# A helical minibinder against a grass DUF4219 protein

The starting design was a 72-residue minibinder that laid two helices against a largely helical target, a DUF4219 domain-containing protein from the grass family, Poaceae.

Target sequence: MGCIKDIPTLKGDNYAEWKRKLDLAFILGEVDWVLITPCPIEPAELIKGENESDADWQKRQRDNAPLVMSYDIEQKKWSLANKKCLAVVKNTIEPTILGSIPECDAVSEYLERIKSQFTGSSKTYAT

Starting binder: NKEDELAKAILESFIADSKGLMIFYQRLIDKSSSDLYKKDYNRKFSIARNWSQHYQRKRREVRARIKAARQQ

The predicted pose of the binder on its target:
């Protein structure tokens, strides 16, 4: 994350500036894709078909092995990028605000929770 | 400013890469005789398409900031 030092600390009155700088840091760090990429889902366990021959079953198992390997690589890349983004977000938020945000595993969801606290509904805005 | 110009250049590269991945996975879909592999290629195509759309939205935002700054 090349621009983490340029991100202001999120306080009650600077959400828009904080979000803009955060977005730039994620783009420059080449990790922003994690915000719009779902966590990879582990491939379903293969089960031999009722009428499937041993030869066909063995072929399906061989064909499936590269997909499992691809999932492992994809998951590791996603998990690393997600952890980096979460670390940047959490380290740029004032501690009292940080304590009020429910924990979650995905940075995209965490950012939506933060946004909710600062932008609220139209009714909240009108008070 | 310098950050927005750099971000624009990076986003243009990401758009090109994601569109290249869409073409790559479309070719794999067209060539494959395996329903299992076609399903995975279609999933990856959709991810690349979503990346392309996302990067294009971000590029529009960055371009708007650059334009506004030049009118100062």
């Amino acid at each position: 994350m090349g621009c983490i030092k340029d991100i202001p600390t999120l306080k009650g009155d600077n959400y828009a500036e904080w979000k803009r700088k955060l977005d730039l840091a994620f783009i420059l760090g080449e990790v922003d894709w994690v915000l719009i990429t779902p966590c990879p889902i582990e491939p379903a366990e293969l089960i031999k078909g009722e009428n499937e021959s041993d030869a066909d079953w063995q072929k399906r198992q061989r064909d499936n092995a590269p997909l499992v390997m691809s999932y492992d690589i994809e998951q590791k890349k996603w998990s690393l990028a997600n952890k980096k983004c979460l670390a940047v977000v959490k380290n740029t938020i004032e501690p009292t605000i940080l304590g009020s945000i429910p924990e979650c595993d995905a940075v995209s969801e965490y950012l939506e929770r933060i946004k909710s606290q600062f932008t609220g509904s139209s009714k909240t805005y009108a008070t | 400013n310098k950050e927005d110009e750099l971000a624009k250049a990076i986003l243009e590269s990401f758009i090109a890469d994601s569109k290249g991945l869409m073409i790559f996975y479309q070719r794999l879909i067209d060539k494959s005789s395996s329903d299992l592999y076609k399903k995975d290629y279609n999933r990856k195509f959709s991810i690349a398409r979503n990346w392309s759309q996302h990067y294009q939205r971000k590029r529009r935002e960055v371009r708007a900031r650059i334009k506004a700054a030049r009118q100062q």

The first helix rested Leu6, Ile10 and Leu11 on a hydrophobic patch formed by the target's Ile27 and Leu28. The second ran from the target's Leu67, past its Trp33 and Ile36, to the charged surface around its Arg20.

All structures and outcomes here reflect how a computer model saw the interface, and none was measured at the bench. Each mutant was made from the best design so far, the baseline, and compared with it. Changes always refer to binder residues.

## The hydrophobic patches and their edges

Leu36Lys, in the second helix, was predicted to destabilize the complex. Leucine had packed against the target's Asp63 and Leu67. Lysine kept the Leu67 contact and hydrogen-bonded to the target's Asn64, but that bond apparently did not repay the loss of a branched, nonpolar side chain.

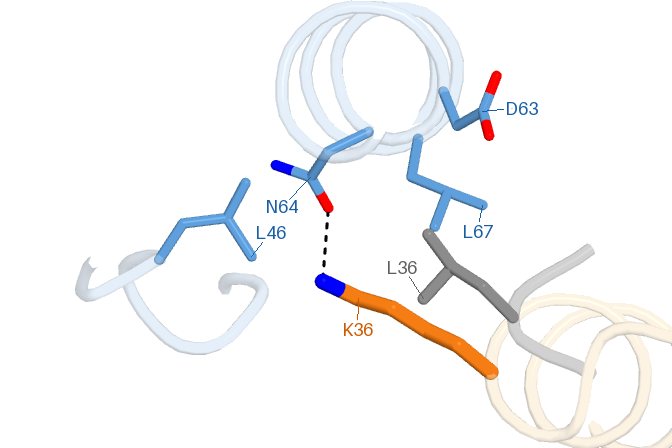
Leu36Lys beside the target's Asp63, Asn64 and Leu67, with the old side chain gray, the new one orange and target residues blue. The close-ups each come from a single predicted structure, whose polar contacts are dashed; the text follows the consensus of the predictions, so the two can differ.

With Phe14Ile and Tyr37Asp together, predicted affinity fell sharply. Phe14 had rested on the target's Glu30, while Tyr37 had covered its Asp63 and Leu67 and bonded to the Asp63 backbone. The mutant could not be placed reliably. An aspartate facing Asp63 might be repelled, but neither change was isolated.

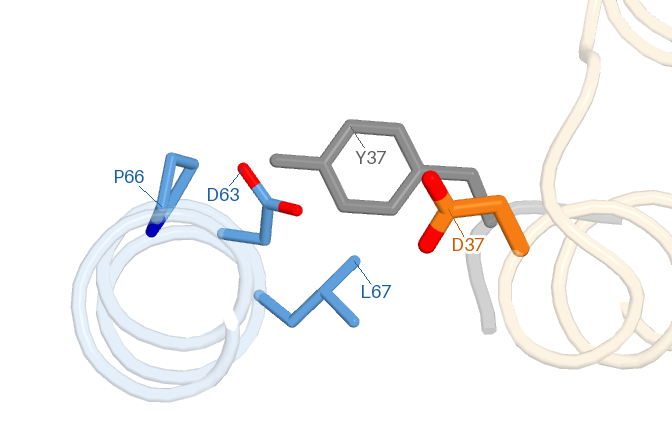
Tyr37Asp near the target's Asp63, Pro66 and Leu67, with the mutant overlaid on the baseline's pose.

Ile10Val with Arg43Val lowered predicted affinity. The shorter valine at 10 only grazed the target's Ile27 and Leu28, and valine at 43 gave up a salt bridge to its Glu74. Either loss could have outweighed a new contact between binder Lys58 and target Ile27.

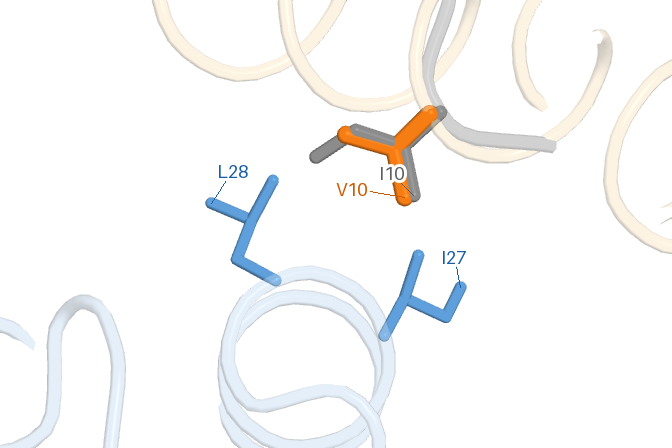
Ile10Val beside the target's Ile27 and Leu28.

Trp51Tyr, midway along the second helix, was predicted to destabilize the complex. Like tryptophan, tyrosine lay against the target's Trp33 and Ile36 and hydrogen-bonded to its Thr37, so the contacts did not explain the decline.

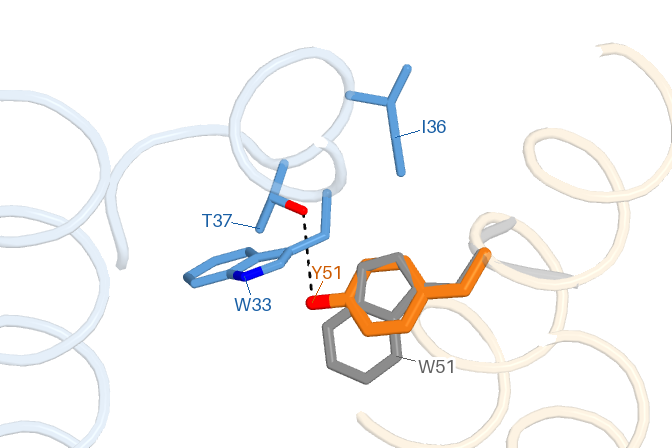
Trp51Tyr among the target's Trp33, Ile36 and Thr37.

## Along the second helix

Predicted affinity dropped steeply for His54Ala with Arg65Glu. His54 had hydrogen-bonded to the target's Asp32 and touched its Ile36, while Arg65 had lain against its Arg20 despite their shared charge. No dependable binding arrangement emerged. Glutamate might have complemented Arg20, but alanine could not replace the histidine's bond, and their separate effects remained unknown.

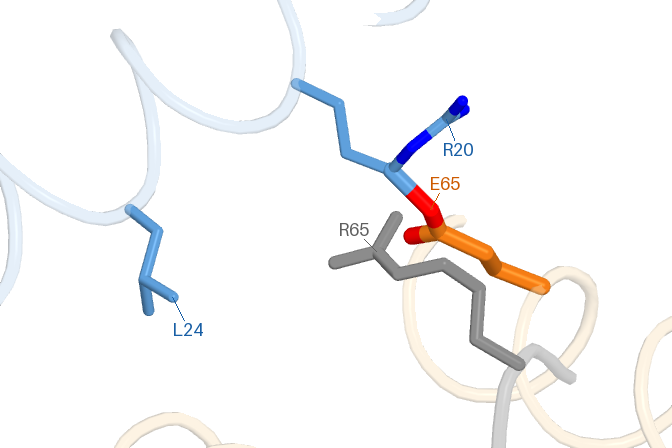
Arg65Glu near the target's Arg20 and Leu24.

Asp40Trp with Trp51Thr was predicted to destabilize the complex severely. Tryptophan at 40 kept the contact with the target's Leu67 and spread onto its Ser70, whose hydrogen bond to binder Lys44 disappeared. The short threonine at 51 retained the target's Ile36 but lost Trp33 and Thr37. Binder Tyr55 newly met target Asp32, apparently too little to compensate.

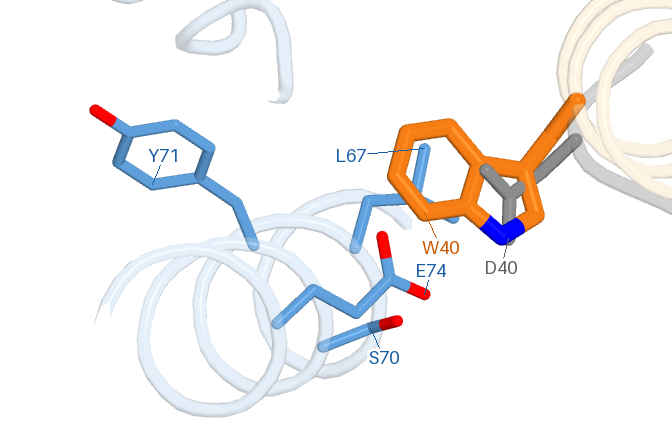
Asp40Trp beside the target's Leu67, Ser70, Tyr71 and Glu74.

Arg65Phe raised predicted affinity and became part of the baseline. Phenylalanine still lay against the target's Arg20, now without positive charge facing positive charge, and binder Asp4 gained a salt bridge to that arginine. Aromatic rings can associate favorably with arginine's flat, charged end, which may have helped.

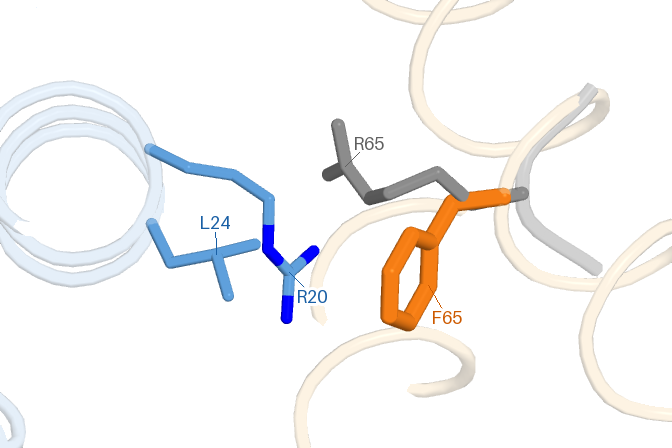
Arg65Phe near the target's Arg20 and Leu24.

Leu36Lys, now paired with Asn50Glu, brought a large fall in predicted affinity. Lysine again bonded to the target's Asn64 and kept Leu67 while giving up packing on Asp63. Position 50 only brushed the target's Ile36 with either side chain. The lysine's earlier showing made it a suspect, though the contacts did not account for the size of the fall.

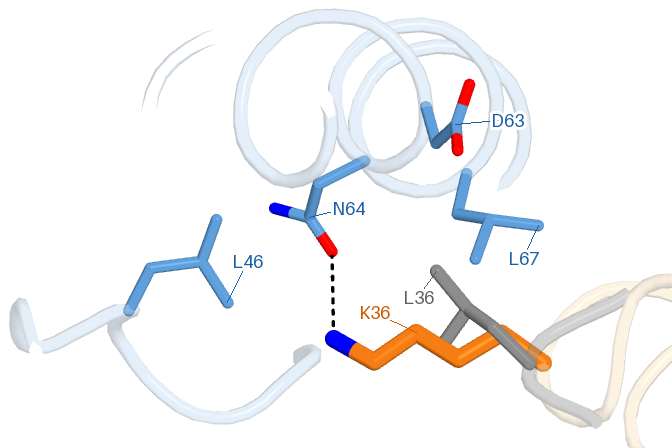
Leu36Lys beside the target's Asp63, Asn64 and Leu67.

## Around the target's Ile27 and Trp33

Ala7Val with Trp51Asp was predicted to destabilize the complex greatly. In the first helix, valine turned alanine's glancing contact with the target's Leu24, Ile27 and Leu28 into closer packing. Aspartate at 51, however, lost the target's Trp33 and the bond to Thr37 and scarcely reached Ile36. As with threonine, a short side chain may have left this patch uncovered.

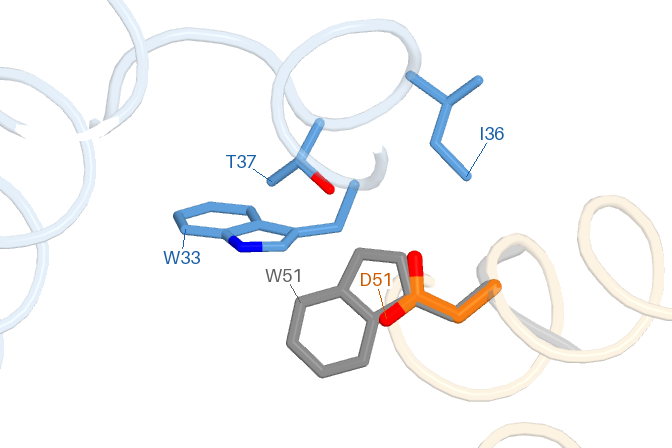
Trp51Asp near the target's Trp33, Ile36 and Thr37.

Predicted affinity also fell far with Ala7Asp and Arg43His. The modelled placement was too uncertain to assign new contacts. Aspartate would bring a charge to the hydrophobic patch that Ala7 bordered, and histidine would be a shorter, mostly neutral partner for the target's Glu74. Either could have been responsible.

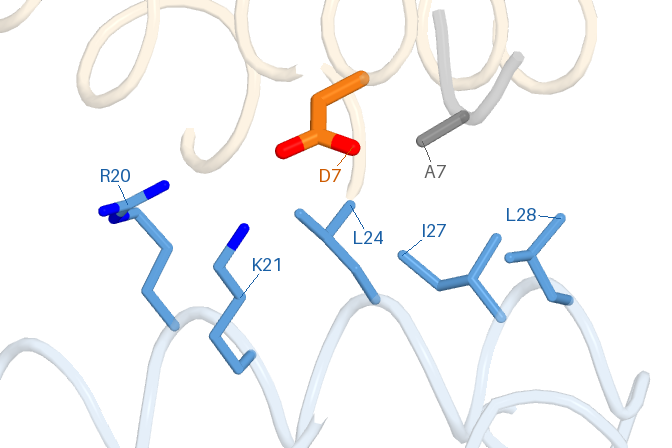
Ala7Asp near the target's Arg20, Leu24, Ile27 and Leu28.

Asp17Ser with Trp51Arg was predicted to stabilize the complex, and both changes were carried forward. Position 17 had no lasting contact with the target before or after. Arginine preserved tryptophan's packing on the target's Trp33 and Ile36 and its bond to Thr37, plausibly because it combines a long hydrocarbon stem with a hydrogen-bonding tip. Tyrosine had kept those contacts too, so they did not explain the gain, and neither change could be credited alone.

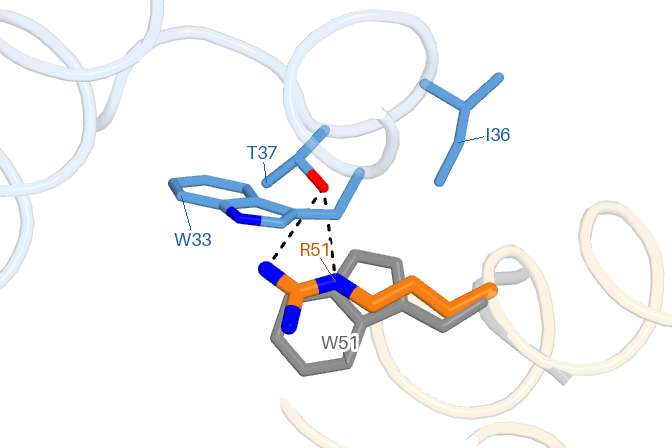
Trp51Arg among the target's Trp33, Ile36 and Thr37.

## The charged rim and the Leu67 patch

Phe65Tyr left predicted affinity essentially unchanged, and the baseline kept phenylalanine. Both rings lay against the target's Arg20, and the added hydroxyl seemed to contribute little.

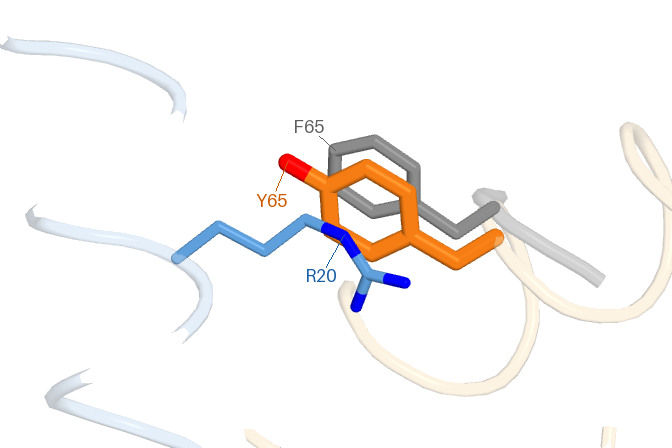
Phe65Tyr against the target's Arg20.

Glu3Asn with Lys58Met lowered predicted affinity. Near the start of the first helix, asparagine replaced an unfavorable charge pairing with the target's Asp6 by a hydrogen bond, keeping its Leu28 but losing Cys3. Methionine escaped the like charge of the target's Lys19 and packed on its Asp23 and Ile27, but surrendered the Asp23 salt bridge. Binder His54 also lost its bond to target Asp32. These losses may have outweighed new contacts from binder Ile10 and Asn50.

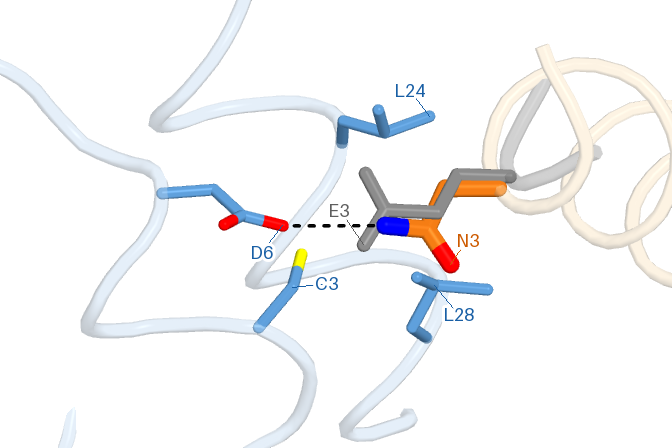
Glu3Asn among the target's Cys3, Asp6, Leu24 and Leu28.

Glu3Asp with Phe65Leu was predicted to destabilize the complex. Aspartate remained near the negative charge of the target's Asp6 and no longer packed on its Cys3 or Leu28. Leucine still touched the target's Arg20, but offered it no aromatic face.

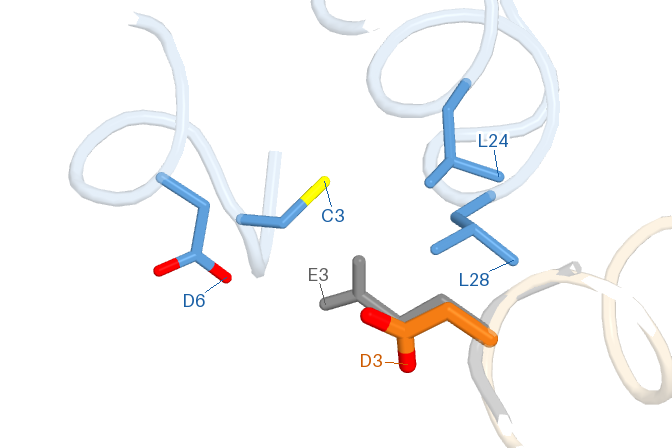
Glu3Asp near the target's Cys3, Asp6, Leu24 and Leu28.

Tyr37Phe with Asn50Arg made little difference to predicted affinity and was not adopted. Phenylalanine kept the packing on the target's Asp63 and Leu67 without the backbone hydrogen bond, while arginine gained a bond to the backbone of its Ile36. Both changes may have been minor, or they may have cancelled.

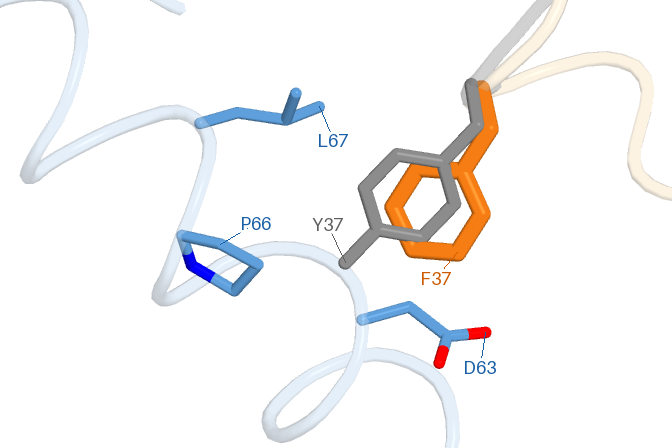
Tyr37Phe beside the target's Asp63, Pro66 and Leu67.

Predicted affinity held about level with Glu3Asp alone, so the baseline stood. Aspartate lost the target's Cys3 but this time kept its Leu28, still near Asp6, and binder Ile10 gained contact with target Ile27. This pointed to Phe65Leu as the likelier cause of the earlier pair's decline.

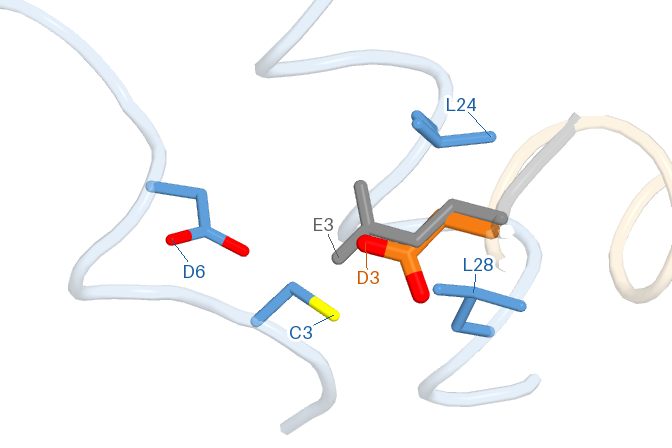
Glu3Asp on its own, near the target's Cys3, Asp6, Leu24 and Leu28.

Glu3Lys with Leu36Gly reduced predicted affinity. Lysine formed a salt bridge with the target's Asp6 and kept its Cys3 and Leu28. Glycine, lacking a side chain, hardly met the target's Leu67, and binder Tyr37 shifted from that leucine to Pro66, losing its backbone bond to Asp63. Binder Ser34 and Asp40 gained hydrogen bonds to the target's Asp63 and Ser70, respectively. Lost packing, or glycine's tendency to loosen helices, may have outweighed the polar gains.

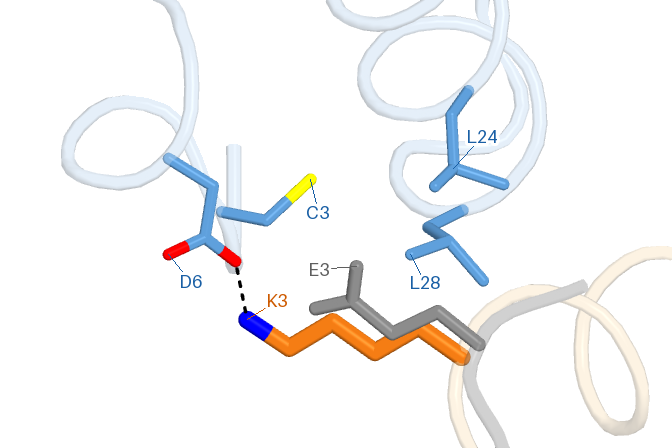
Glu3Lys among the target's Cys3, Asp6, Leu24 and Leu28.

## Beside the target's Glu30 and Ile36

Phe14Gln with Asn50Glu was predicted to stabilize the complex, and both changes were kept. Where phenylalanine had pressed on the target's Glu30, glutamine only skimmed Glu30 and Asp32, and position 50 stayed at the fringe of its Ile36. The new packing appeared elsewhere, with binder Ile10 on target Glu30, binder Arg51 on target Thr37 and binder Tyr55 on target Trp33. A polar residue at 14 may suit this acidic edge and let its neighbors settle, but the credit could not be divided.

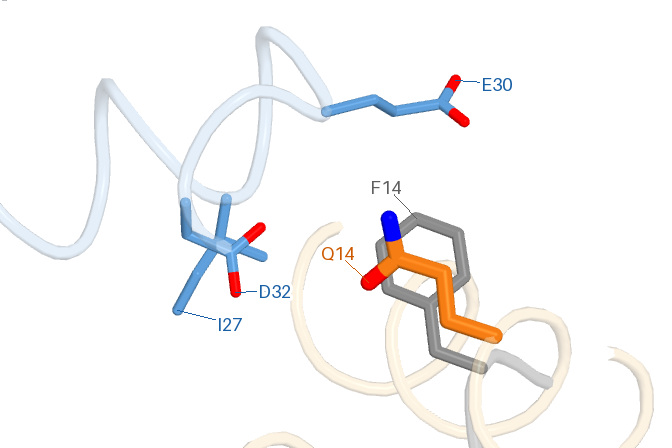
Phe14Gln near the target's Ile27, Glu30 and Asp32.

## What the target favored

The best design combined Phe14Gln, Asp17Ser, Asn50Glu, Trp51Arg and Arg65Phe. Its interface was modelled with confidence, and its predicted affinity was far above that of the start.

Final binder: NKEDELAKAILESQIASSKGLMIFYQRLIDKSSSDLYKKDYNRKFSIARERSQHYQRKRREVRAFIKAARQQ

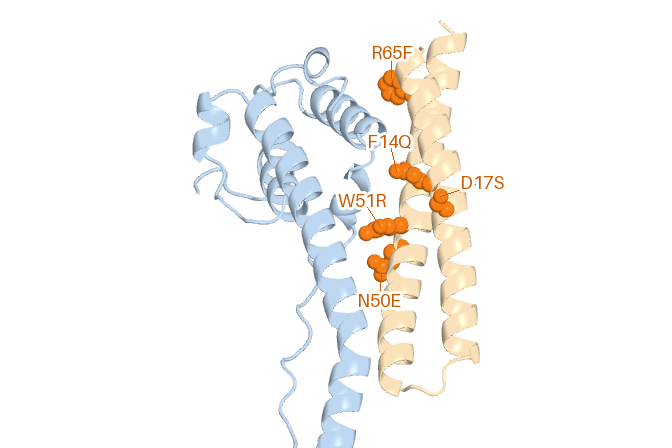
The whole final complex, with the target pale blue, the binder pale orange and side chains that differ from the start as orange spheres.

The predictions favored nonpolar cover on the target's hydrophobic patches: binder Leu6, Ala7, Ile10 and Leu11 over Ile27 and Leu28, and binder Leu36 with a ring at 37 over Leu67. The target's Trp33, Ile36 and Thr37 were best served in the design with a long, hydrogen-bonding arginine at 51, supported by binder Tyr55. The clearest single gain was an aromatic ring at 65 against the target's Arg20, where phenylalanine and tyrosine did about equally well.

Around these patches, the favored design kept binder Asp4, Arg43 and Lys58 in salt bridges with the target's Arg20, Glu74 and Asp23, and binder Lys44 and His54 hydrogen-bonded to its Ser70 and Asp32. The predictions argued against lysine at 36, tyrosine at 51 and a return to arginine at 65. Less certainly, because the evidence came from paired changes, they disfavored glycine at 36, short side chains at 51, aspartate at 7 or 37, leucine at 65, and removing the polar partners at 43, 54 and 58.